# Fitting a minibinder to a Kribbella YCII-related domain

A surface that mixes aromatic rings, aliphatic patches and charges of both signs poses an awkward chemical problem: a binder has to cover the greasy parts without burying polar groups unpartnered. The helices, strands and loops of this site, on a YCII-related domain-containing protein from Kribbella, present such a mixture. Every structure and binding effect described here is computed rather than measured.

Target sequence: MAKYLILLTAPDHYNRWNAADETTRDQYLADLAAFTTAVRAHGTLHAVLPLLPTEPPTDLHGAYLVDLPDHSTADNLTKLLPSPCEIRECQDVGIPITA

Starting design, a 94-residue minibinder: SKRKKNISYIKKVLRKLAEKLKDEKNEELKKIIKAIEEEEDIEEFMKKVKELQELLQAYIPKEDDPDLAAIFLDLSYEFAMLEAEFREEKRKKS

A model of the two together, with the target as the first chain:
């Protein structure tokens, strides 16, 4: 078991989300739910970290903090996500500090 | 206006959350959702939405409902855009 930070990245996510119709939003949420289910089946979901938009804008809009068996499991499970993502293994240094 | 659109989207997400809670005994969440929908002061509205975010964040590690994490992310994106608009407006007036 290792801790992973899964960084959600998508170009112009906030504007694309606002422009999406209800069917698109519903499918997006269903995909997120499928990911959450899979994470809980293989490990632990510690946090969902929604991010504020920035100036200048970046593609990064959210994050998950999870425990999963290995990077290969994280690779497989993140394929369920409706957003591109980057997987980063956390150092084992204790509880993350939040402001 | 951008503010009214952001508020409208947040209320739409709250309706989705309320639908998910229809069969659950989550009275604390139902109470805060109703209070947000009825709030007319922007600063109190934002304060209550933040309180809802804190409650949802605390529930997510403990709950099996996969939709809760997804709805929380949706709500948080809509609220982030409202906060950004509010900060920008306040900056222009100071």
């Amino acid at each position: 078991m290792a801790k992973y930070l899964i960084l959600l990245t998508a170009p112009d996510h906030y504007n694309r989300w606002n422009a999406a119709d209800e069917t698109t939003r519903d499918q997006y949420l269903a995909d997120l739910a499928a990911f959450t289910t899979a994470v809980r089946a293989h490990g632990t979901l510690h946090a969902v970290l929604p991010l504020l938009p920035t100036e200048p804008p970046t593609d990064l809009h959210g994050a998950y903090l999870v425990d999963l068996p290995d990077h290969s499991t994280a690779d497989n499970l993140t394929k369920l996500l409706p957003s591109p993502c980057e997987i980063r293994e956390c150092q084992d240094v204790g509880i993350p500090i939040t402001a | 206006s951008k503010r009214k659109k952001n508020i409208s989207y947040i209320k739409k997400v709250l309706r989705k959350l309320a639908e998910k809670l229809k069969d659950e005994k989550n009275e604390e969440l139902k109470k805060i959702i109703k209070a947000i929908e009825e709030e007319e002061d922007i600063e109190e509205f934002m304060k209550k939405v933040k309180e809802l975010q804190e409650l949802l964040q605390a529930y997510i590690p403990k709950e099996d409902d996969p939709d809760l994490a997804a709805i929380f992310l949706d709500l948080s994106y809509e609220f982030a855009m409202l906060e950004a608009e509010f900060r920008e407006e306040k900056r222009k007036k100071s």

The starting design has no reliably predicted position on the target. Each step mutates the incumbent, meaning the best design so far, and is compared with it. All mutations are in the binder.

## Helix 4 and the loop before it

Step 1 tries D74V/A84R, and the predicted verdict is strongly beneficial. The binder now takes a definite position, with Val74 of helix 4 against target Trp17 and Leu29, while Arg84 only grazes target Asn15 and Pro53. Aspartate is costly to bury against an indole and a leucine, so valine plausibly suits this spot better, though the two mutations are not tested apart. This variant becomes the incumbent.

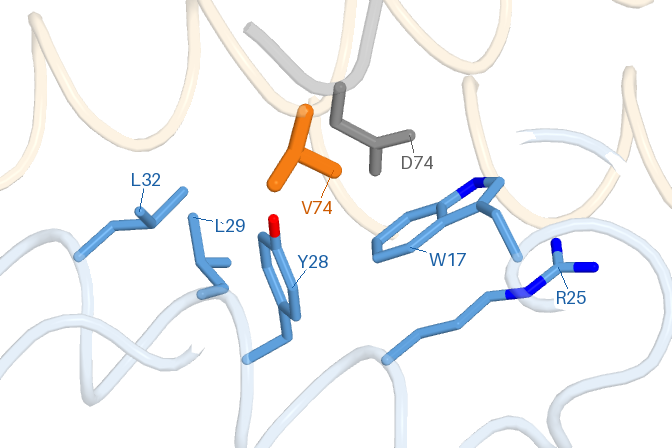
D74V near target Trp17, Tyr28, Leu29 and Leu32, with the old side chain gray, the new one orange and target residues blue. Here and below, any dashes link polar atoms that lie close in one sampled model; the description keeps to bonds found in a majority of the models.

Step 2 looks at P66A/A69G/I71L, predicted to reduce binding sharply. Ala66 keeps proline's contact with target Thr37 and adds packing and a backbone hydrogen bond at Thr36. Leu71 sits closer to target Leu29, but Gly69 loses alanine's light contacts with Thr36 and Leu45, and binder Ile60 leaves target Arg40, Leu45 and Val48. These mixed changes do not explain so large a loss; glycine may destabilize helix 4. The incumbent stays.

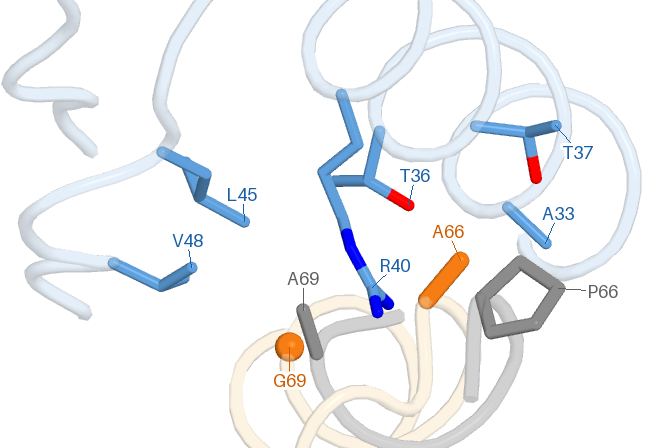
P66A and A69G beside target Thr36, Thr37, Leu45 and Val48.

Swapped into the incumbent in step 3, D64G/Y77F leaves predicted binding about the same. Binder Tyr77 nestles among target His13, Tyr14, Trp17, Tyr28 and His61, hydrogen bonding to the last two. Phenylalanine keeps the packing without those bonds, while Gly64 replaces aspartate's faint contact with target Arg40 with a backbone hydrogen bond. Either both changes are minor or they offset each other. Neither is kept.

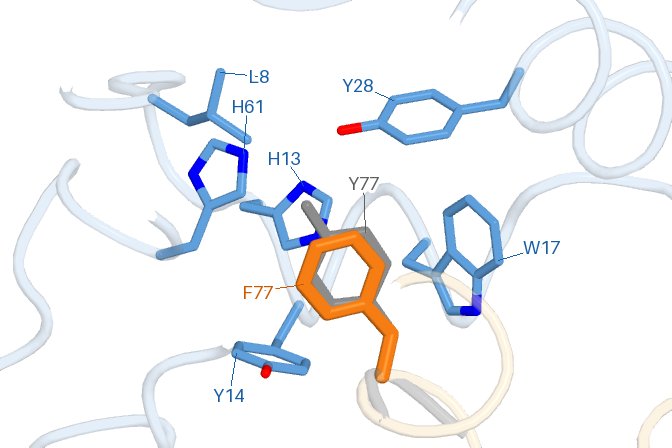
Y77F among target His13, Tyr14, Trp17, Tyr28 and His61.

In step 4, the outcome of K12R/D65N/A70L is a large predicted loss of binding, and the binder no longer docks convincingly. In the incumbent, Lys12 forms salt bridges with target Glu22 and Asp26, the Asp65 backbone bonds to target Arg40, and Ala70 lies against target Leu32 and Ala33. Leucine may be too big for that close approach, but the other mutations could contribute. The variant is dropped.

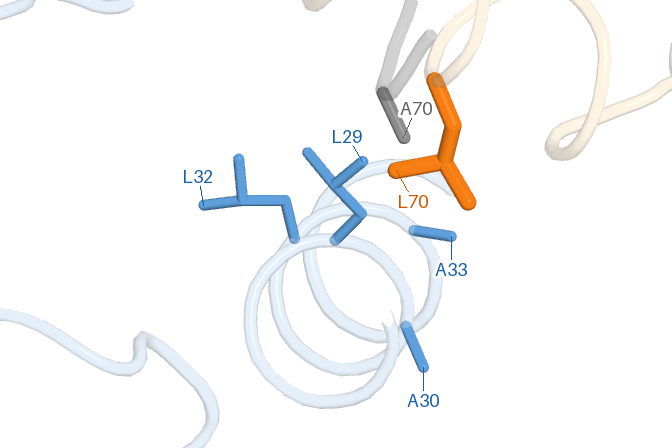
A70L facing target Leu29, Leu32 and Ala33.

## Helix 1 and the length of helix 4

With N6E/D64G/A80V in step 5, the modelled complex seems more tightly bound. Asn6 has no consistent partner, whereas Glu6 forms a salt bridge with target Arg25. Val80 keeps alanine's contact with target Tyr14 and extends to Pro53. Position 64 still only brushes target Arg40, and the binder's backbone bond from Asp65 to Arg40 gives way to one from Pro66 to Thr36. Charge pairing and fuller hydrophobic packing are both plausible causes. All three mutations enter the incumbent.

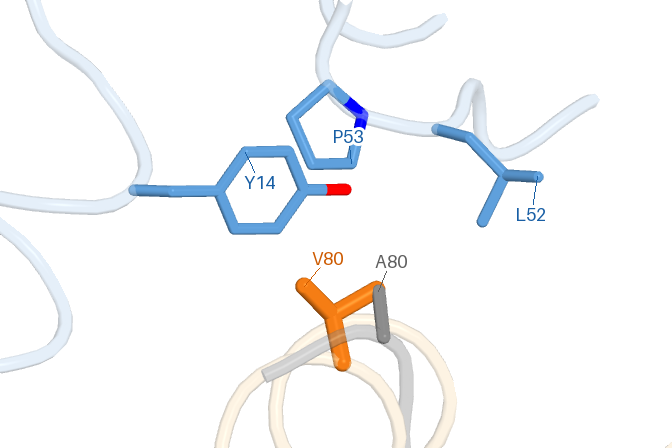
A80V next to target Tyr14, Leu52 and Pro53.

The predicted binding verdict for S8H/A69V, step 6, is that it worsens. His8 hydrogen bonds to target Glu22, which serine hardly reaches, and Val69 adds target Leu45 and Val48 to alanine's contact with Thr36. However, binder Pro66 loses its backbone bond to Thr36. The added contacts do not account for the decline; perhaps valine, branched and less comfortable in a helix, shifts the start of helix 4. The incumbent is unchanged.

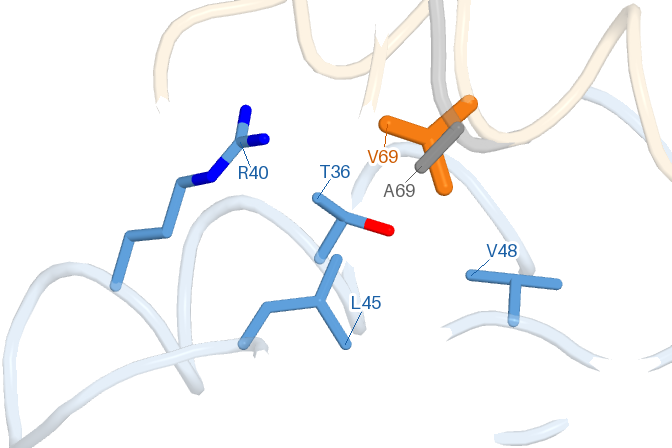
A69V near target Thr36, Leu45 and Val48.

Step 7 tries Y77F alone, and the predicted verdict is inconsequential. The ring again packs against target His13, Tyr14, Trp17, Tyr28 and His61, without tyrosine's hydrogen bonds to Tyr28 and His61. With the mutation isolated, the hydroxyl appears dispensable, perhaps because its bonds only repay the cost of removing it from water. Tyr77 stays.

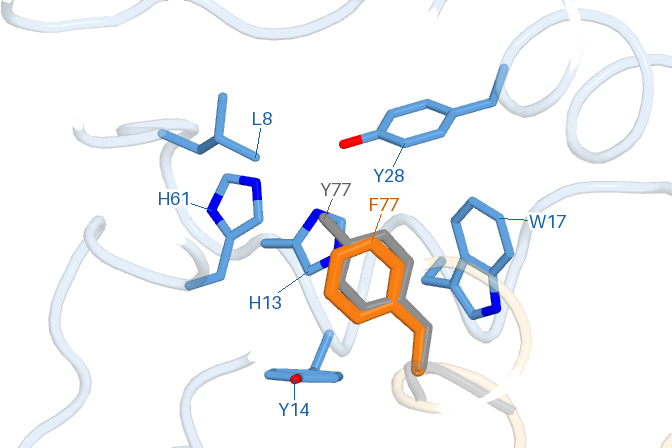
Y77F with target Tyr14, Trp17, Tyr28 and His61 around it.

Step 8 looks at E6F/E78P/R84E, and the prediction is much weaker binding. Binder Glu6 and Glu78 both lose their salt bridges to target Arg25, and the hydrogen bond from Glu78 to target Trp17 goes too. Phe6 rests on target Asn18, Pro78 barely meets Trp17 and Asn18, and Glu84 lacks even arginine's light contacts. Proline in the middle of helix 4 probably also distorts the main binding helix. Nothing is carried forward.

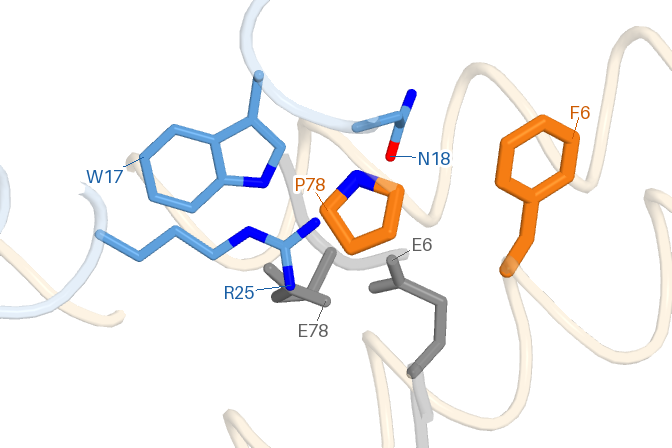
E78P and E6F near target Trp17, Asn18 and Arg25.

Introduced in step 9, E6F/K16H/D67G does not appreciably alter predicted binding. Phe6 gives up the salt bridge and only skims target Asn18 and Arg25. His16 has less contact with target Leu29 than lysine does, and position 67 remains marginal near target Ala33. The Glu6 bridge therefore looks expendable, which shifts suspicion for step 8 toward E78P or R84E. The incumbent stands.

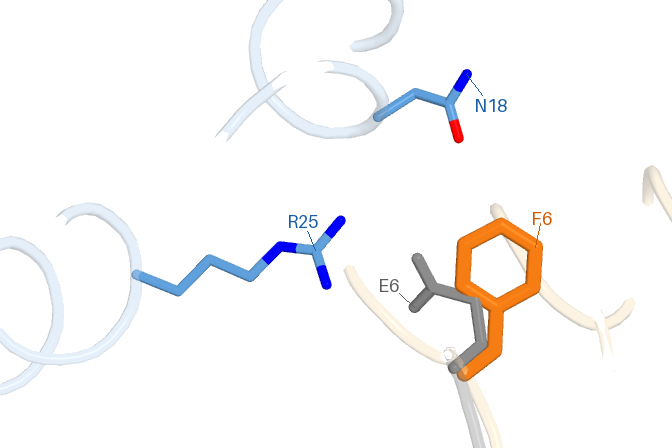
E6F beside target Asn18 and Arg25.

## The aromatic cluster and the strand surface

In step 10, the outcome of Y9D/Y77I/E78I is a large predicted loss of binding. Asp9 pairs with target Arg25 but surrenders tyrosine's packing on Glu22 and Arg25 and its hydrogen bonds to Asp26. Ile77 reaches only His13 and Tyr14 in the target's aromatic cluster. Ile78 packs on target Trp17, without glutamate's hydrogen bond or salt bridge. An underfilled cluster is a likely cost, although the three effects cannot be separated. The variant is set aside.

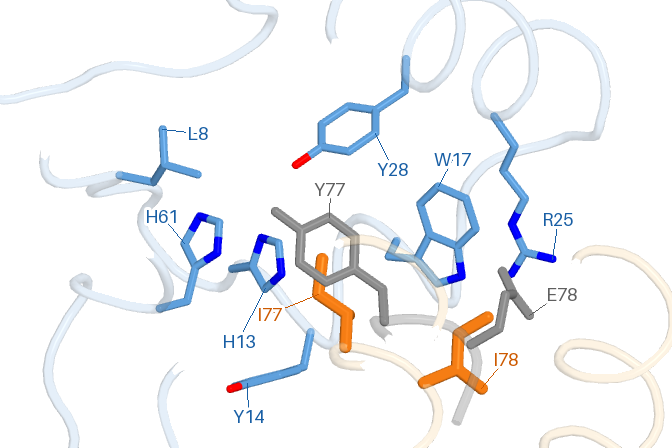
Y77I and E78I with target His13, Tyr14, Trp17, Arg25, Tyr28 and His61.

With I71T/F72R/L73M in step 11, the modelled complex seems just as tightly bound. Thr71, like isoleucine, scarcely meets target Leu29. Arg72 preserves phenylalanine's packing on target Val48 and Pro50 and adds a hydrogen bond to the Val48 backbone. Met73 keeps leucine's contacts with target Leu32, Val48 and Pro50 and reaches on to Leu8, Gly62 and Tyr64. This surface seems to accept different long side chains without rewarding the extra contacts. The incumbent remains.

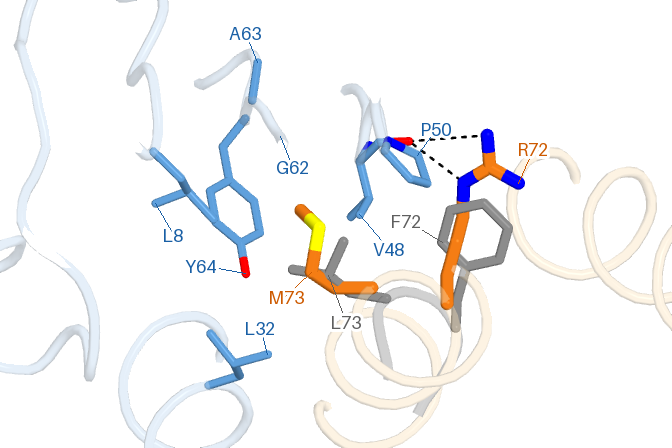
L73M and F72R against target Leu8, Leu32, Val48, Pro50 and Tyr64.

The predicted binding verdict for P66D/V74F/Y77R, step 12, is much worse. Asp66 adds hydrogen bonding to target Thr37 and a salt bridge to Arg40, and Phe74 touches the same target Trp17 and Leu29 as valine. Arg77 bonds to target His13 and packs on Tyr14 but abandons Trp17, Tyr28 and His61, while binder Glu78 loses its bridge to Arg25. A flexible charged chain probably fills the cluster poorly, and Phe74 may add crowding. None of these is retained.

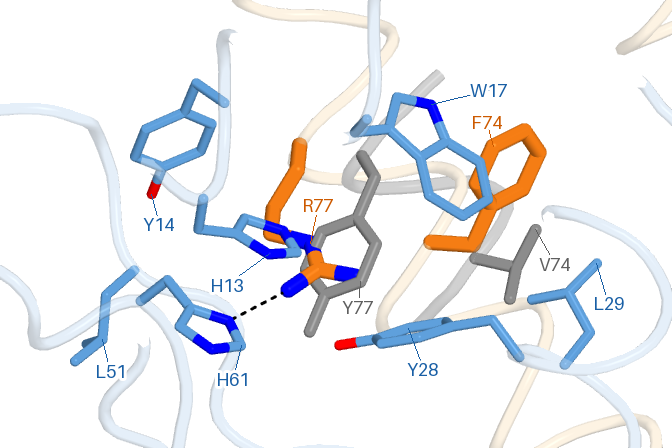
Y77R and V74F near target His13, Tyr14, Trp17, Tyr28, Leu29 and His61.

Step 13 tries E6I/Y9L/V80I, with no real effect predicted. Ile6 loses the salt bridge and finds no lasting partner. Leu9 keeps tyrosine's packing on target Arg25 but drops its contacts with Glu22 and Asp26. Ile80 adds target Leu52 to valine's Tyr14 and Pro53. Either these polar contacts from helix 1 matter little or the extra packing compensates. The incumbent is kept.

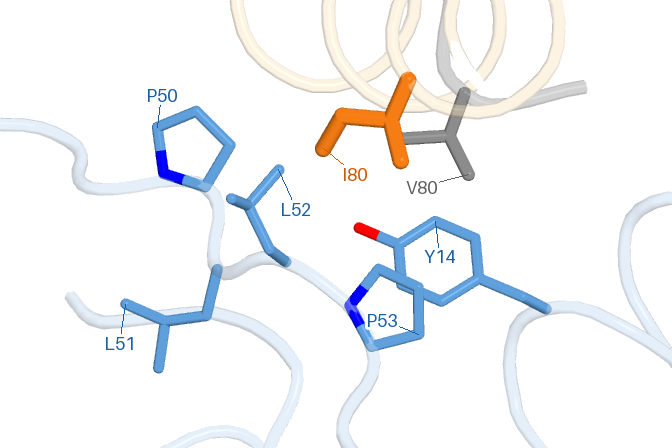
V80I beside target Tyr14, Leu52 and Pro53.

## Contacts from helices 1, 3 and 4

Step 14 looks at S8N/A70M, predicted to reduce binding severely, with no dependable docking left. In the incumbent, Ser8 only brushes target Glu22, whereas Ala70 fits against target Leu32 and Ala33. Both variants that enlarge position 70 lose their docking, which suggests room for little more than a methyl group, though neither tests that position alone. The variant is discarded.

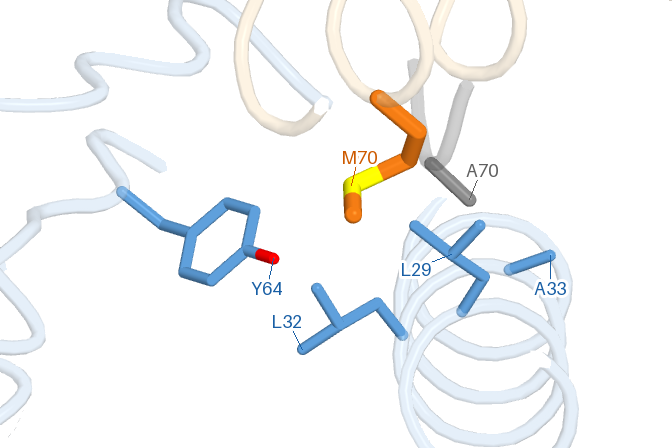
A70M facing target Leu29, Leu32 and Ala33.

Placed in the incumbent in step 15, Y9R makes no real difference to predicted binding. Arg9 trades tyrosine's hydrogen bonds to target Asp26 for bonds to the backbone of target Trp17 and Asn18, and still packs on Arg25 despite the like charge. The salt bridges from binder Glu6 to Arg25 and Lys12 to Asp26 disappear. This polar edge evidently tolerates rearrangement. Tyr9 stays.

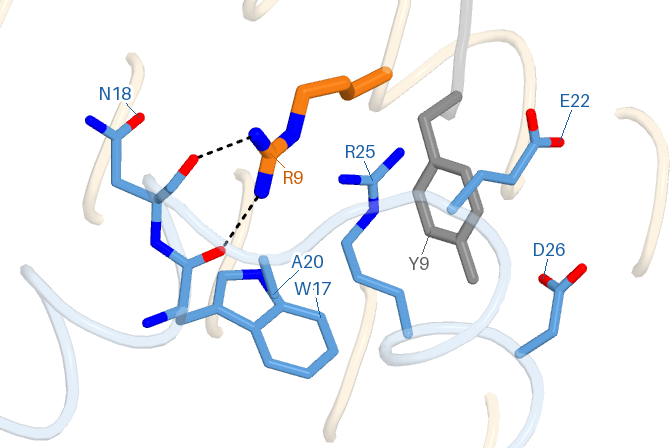
Y9R among target Trp17, Asn18, Glu22, Arg25 and Asp26.

In step 16, the outcome of P61A is a predicted gain in binding. Pro61, in helix 3, lightly touches target Leu45 and His46, and alanine brushes only His46. Binder Pro66 gains packing on target Arg40, but Ile60 loses its contacts with Arg40, Leu45 and Val48, and Lys5 approaches the like-charged target Arg25. The contacts do not explain the gain. Alanine may instead steady helix 3 by restoring the backbone NH that proline lacks. This variant becomes the incumbent.

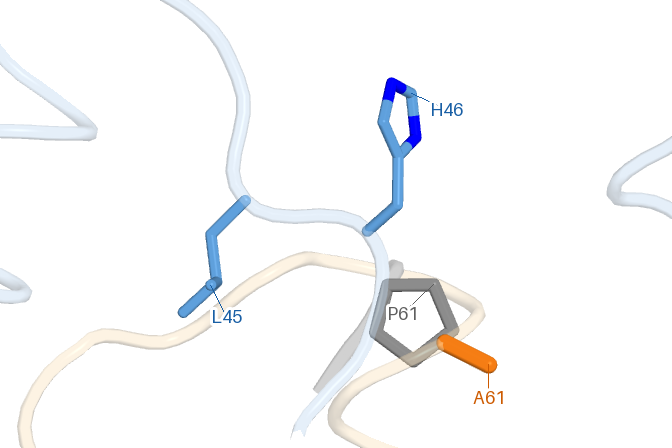
P61A next to target Leu45 and His46.

With F72V/Y77R/R84L in step 17, the modelled complex seems far more loosely bound. Val72 keeps target Pro50 but loses phenylalanine's contact with Val48, and Leu84 has no steady partner where arginine sits at the fringe. Arg77 hydrogen bonds to target His13 and His61 and packs against much of the cluster, yet misses Tyr28. Its polar bonds may be a poor substitute for a ring, though the other mutations could share responsibility. The incumbent holds.

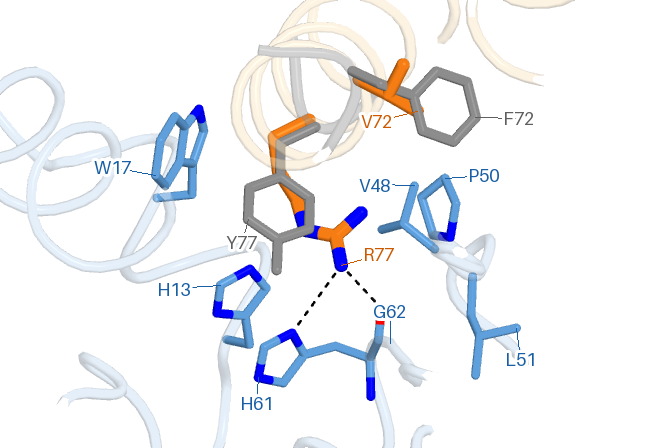
Y77R and F72V near target His13, Trp17, Val48, Pro50 and His61.

## The interface as a whole

The best design is the incumbent from step 16, carrying N6E/P61A/D64G/D74V/A80V/A84R. Its interface is confidently modelled, and it is predicted to bind far better than the starting design.

Final sequence: SKRKKEISYIKKVLRKLAEKLKDEKNEELKKIIKAIEEEEDIEEFMKKVKELQELLQAYIAKEGDPDLAAIFLVLSYEFVMLEREFREEKRKKS

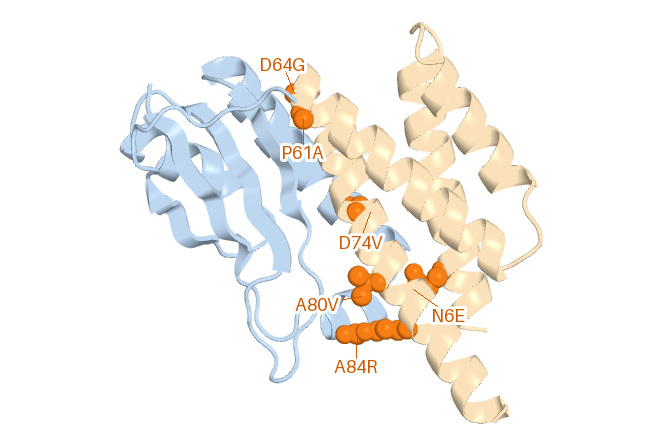
The whole final complex, with the target pale blue, the binder pale orange and side chains that differ from the start as orange spheres.

The predictions favor an interface carried by binder helix 4. Position 77 appears to need an aromatic ring, tyrosine or phenylalanine, among target His13, Tyr14, Trp17, Tyr28 and His61. Valine suits position 74 against target Trp17 and Leu29, and valine or isoleucine suits position 80 against Tyr14 and Pro53. Long side chains at 72 and 73 cover target Val48 and Pro50, while alanines at 69 and 70 let the helix lie close to target Thr36, Leu32 and Ala33. Glu78 is worth keeping for its bonds to target Trp17 and Arg25. Helix 1 is more forgiving at positions 6 and 9, and helix 3 does better with alanine than proline at 61.

The predictions argue against bulk at 70, glycine or valine at 69, aspartate at 74, isoleucine or arginine at 77, and proline at 78, although each of these warnings rests on mutations made in combination. Extra contacts alone are a poor guide: the modelled designs fare best with side chains sized to the space and helices left intact.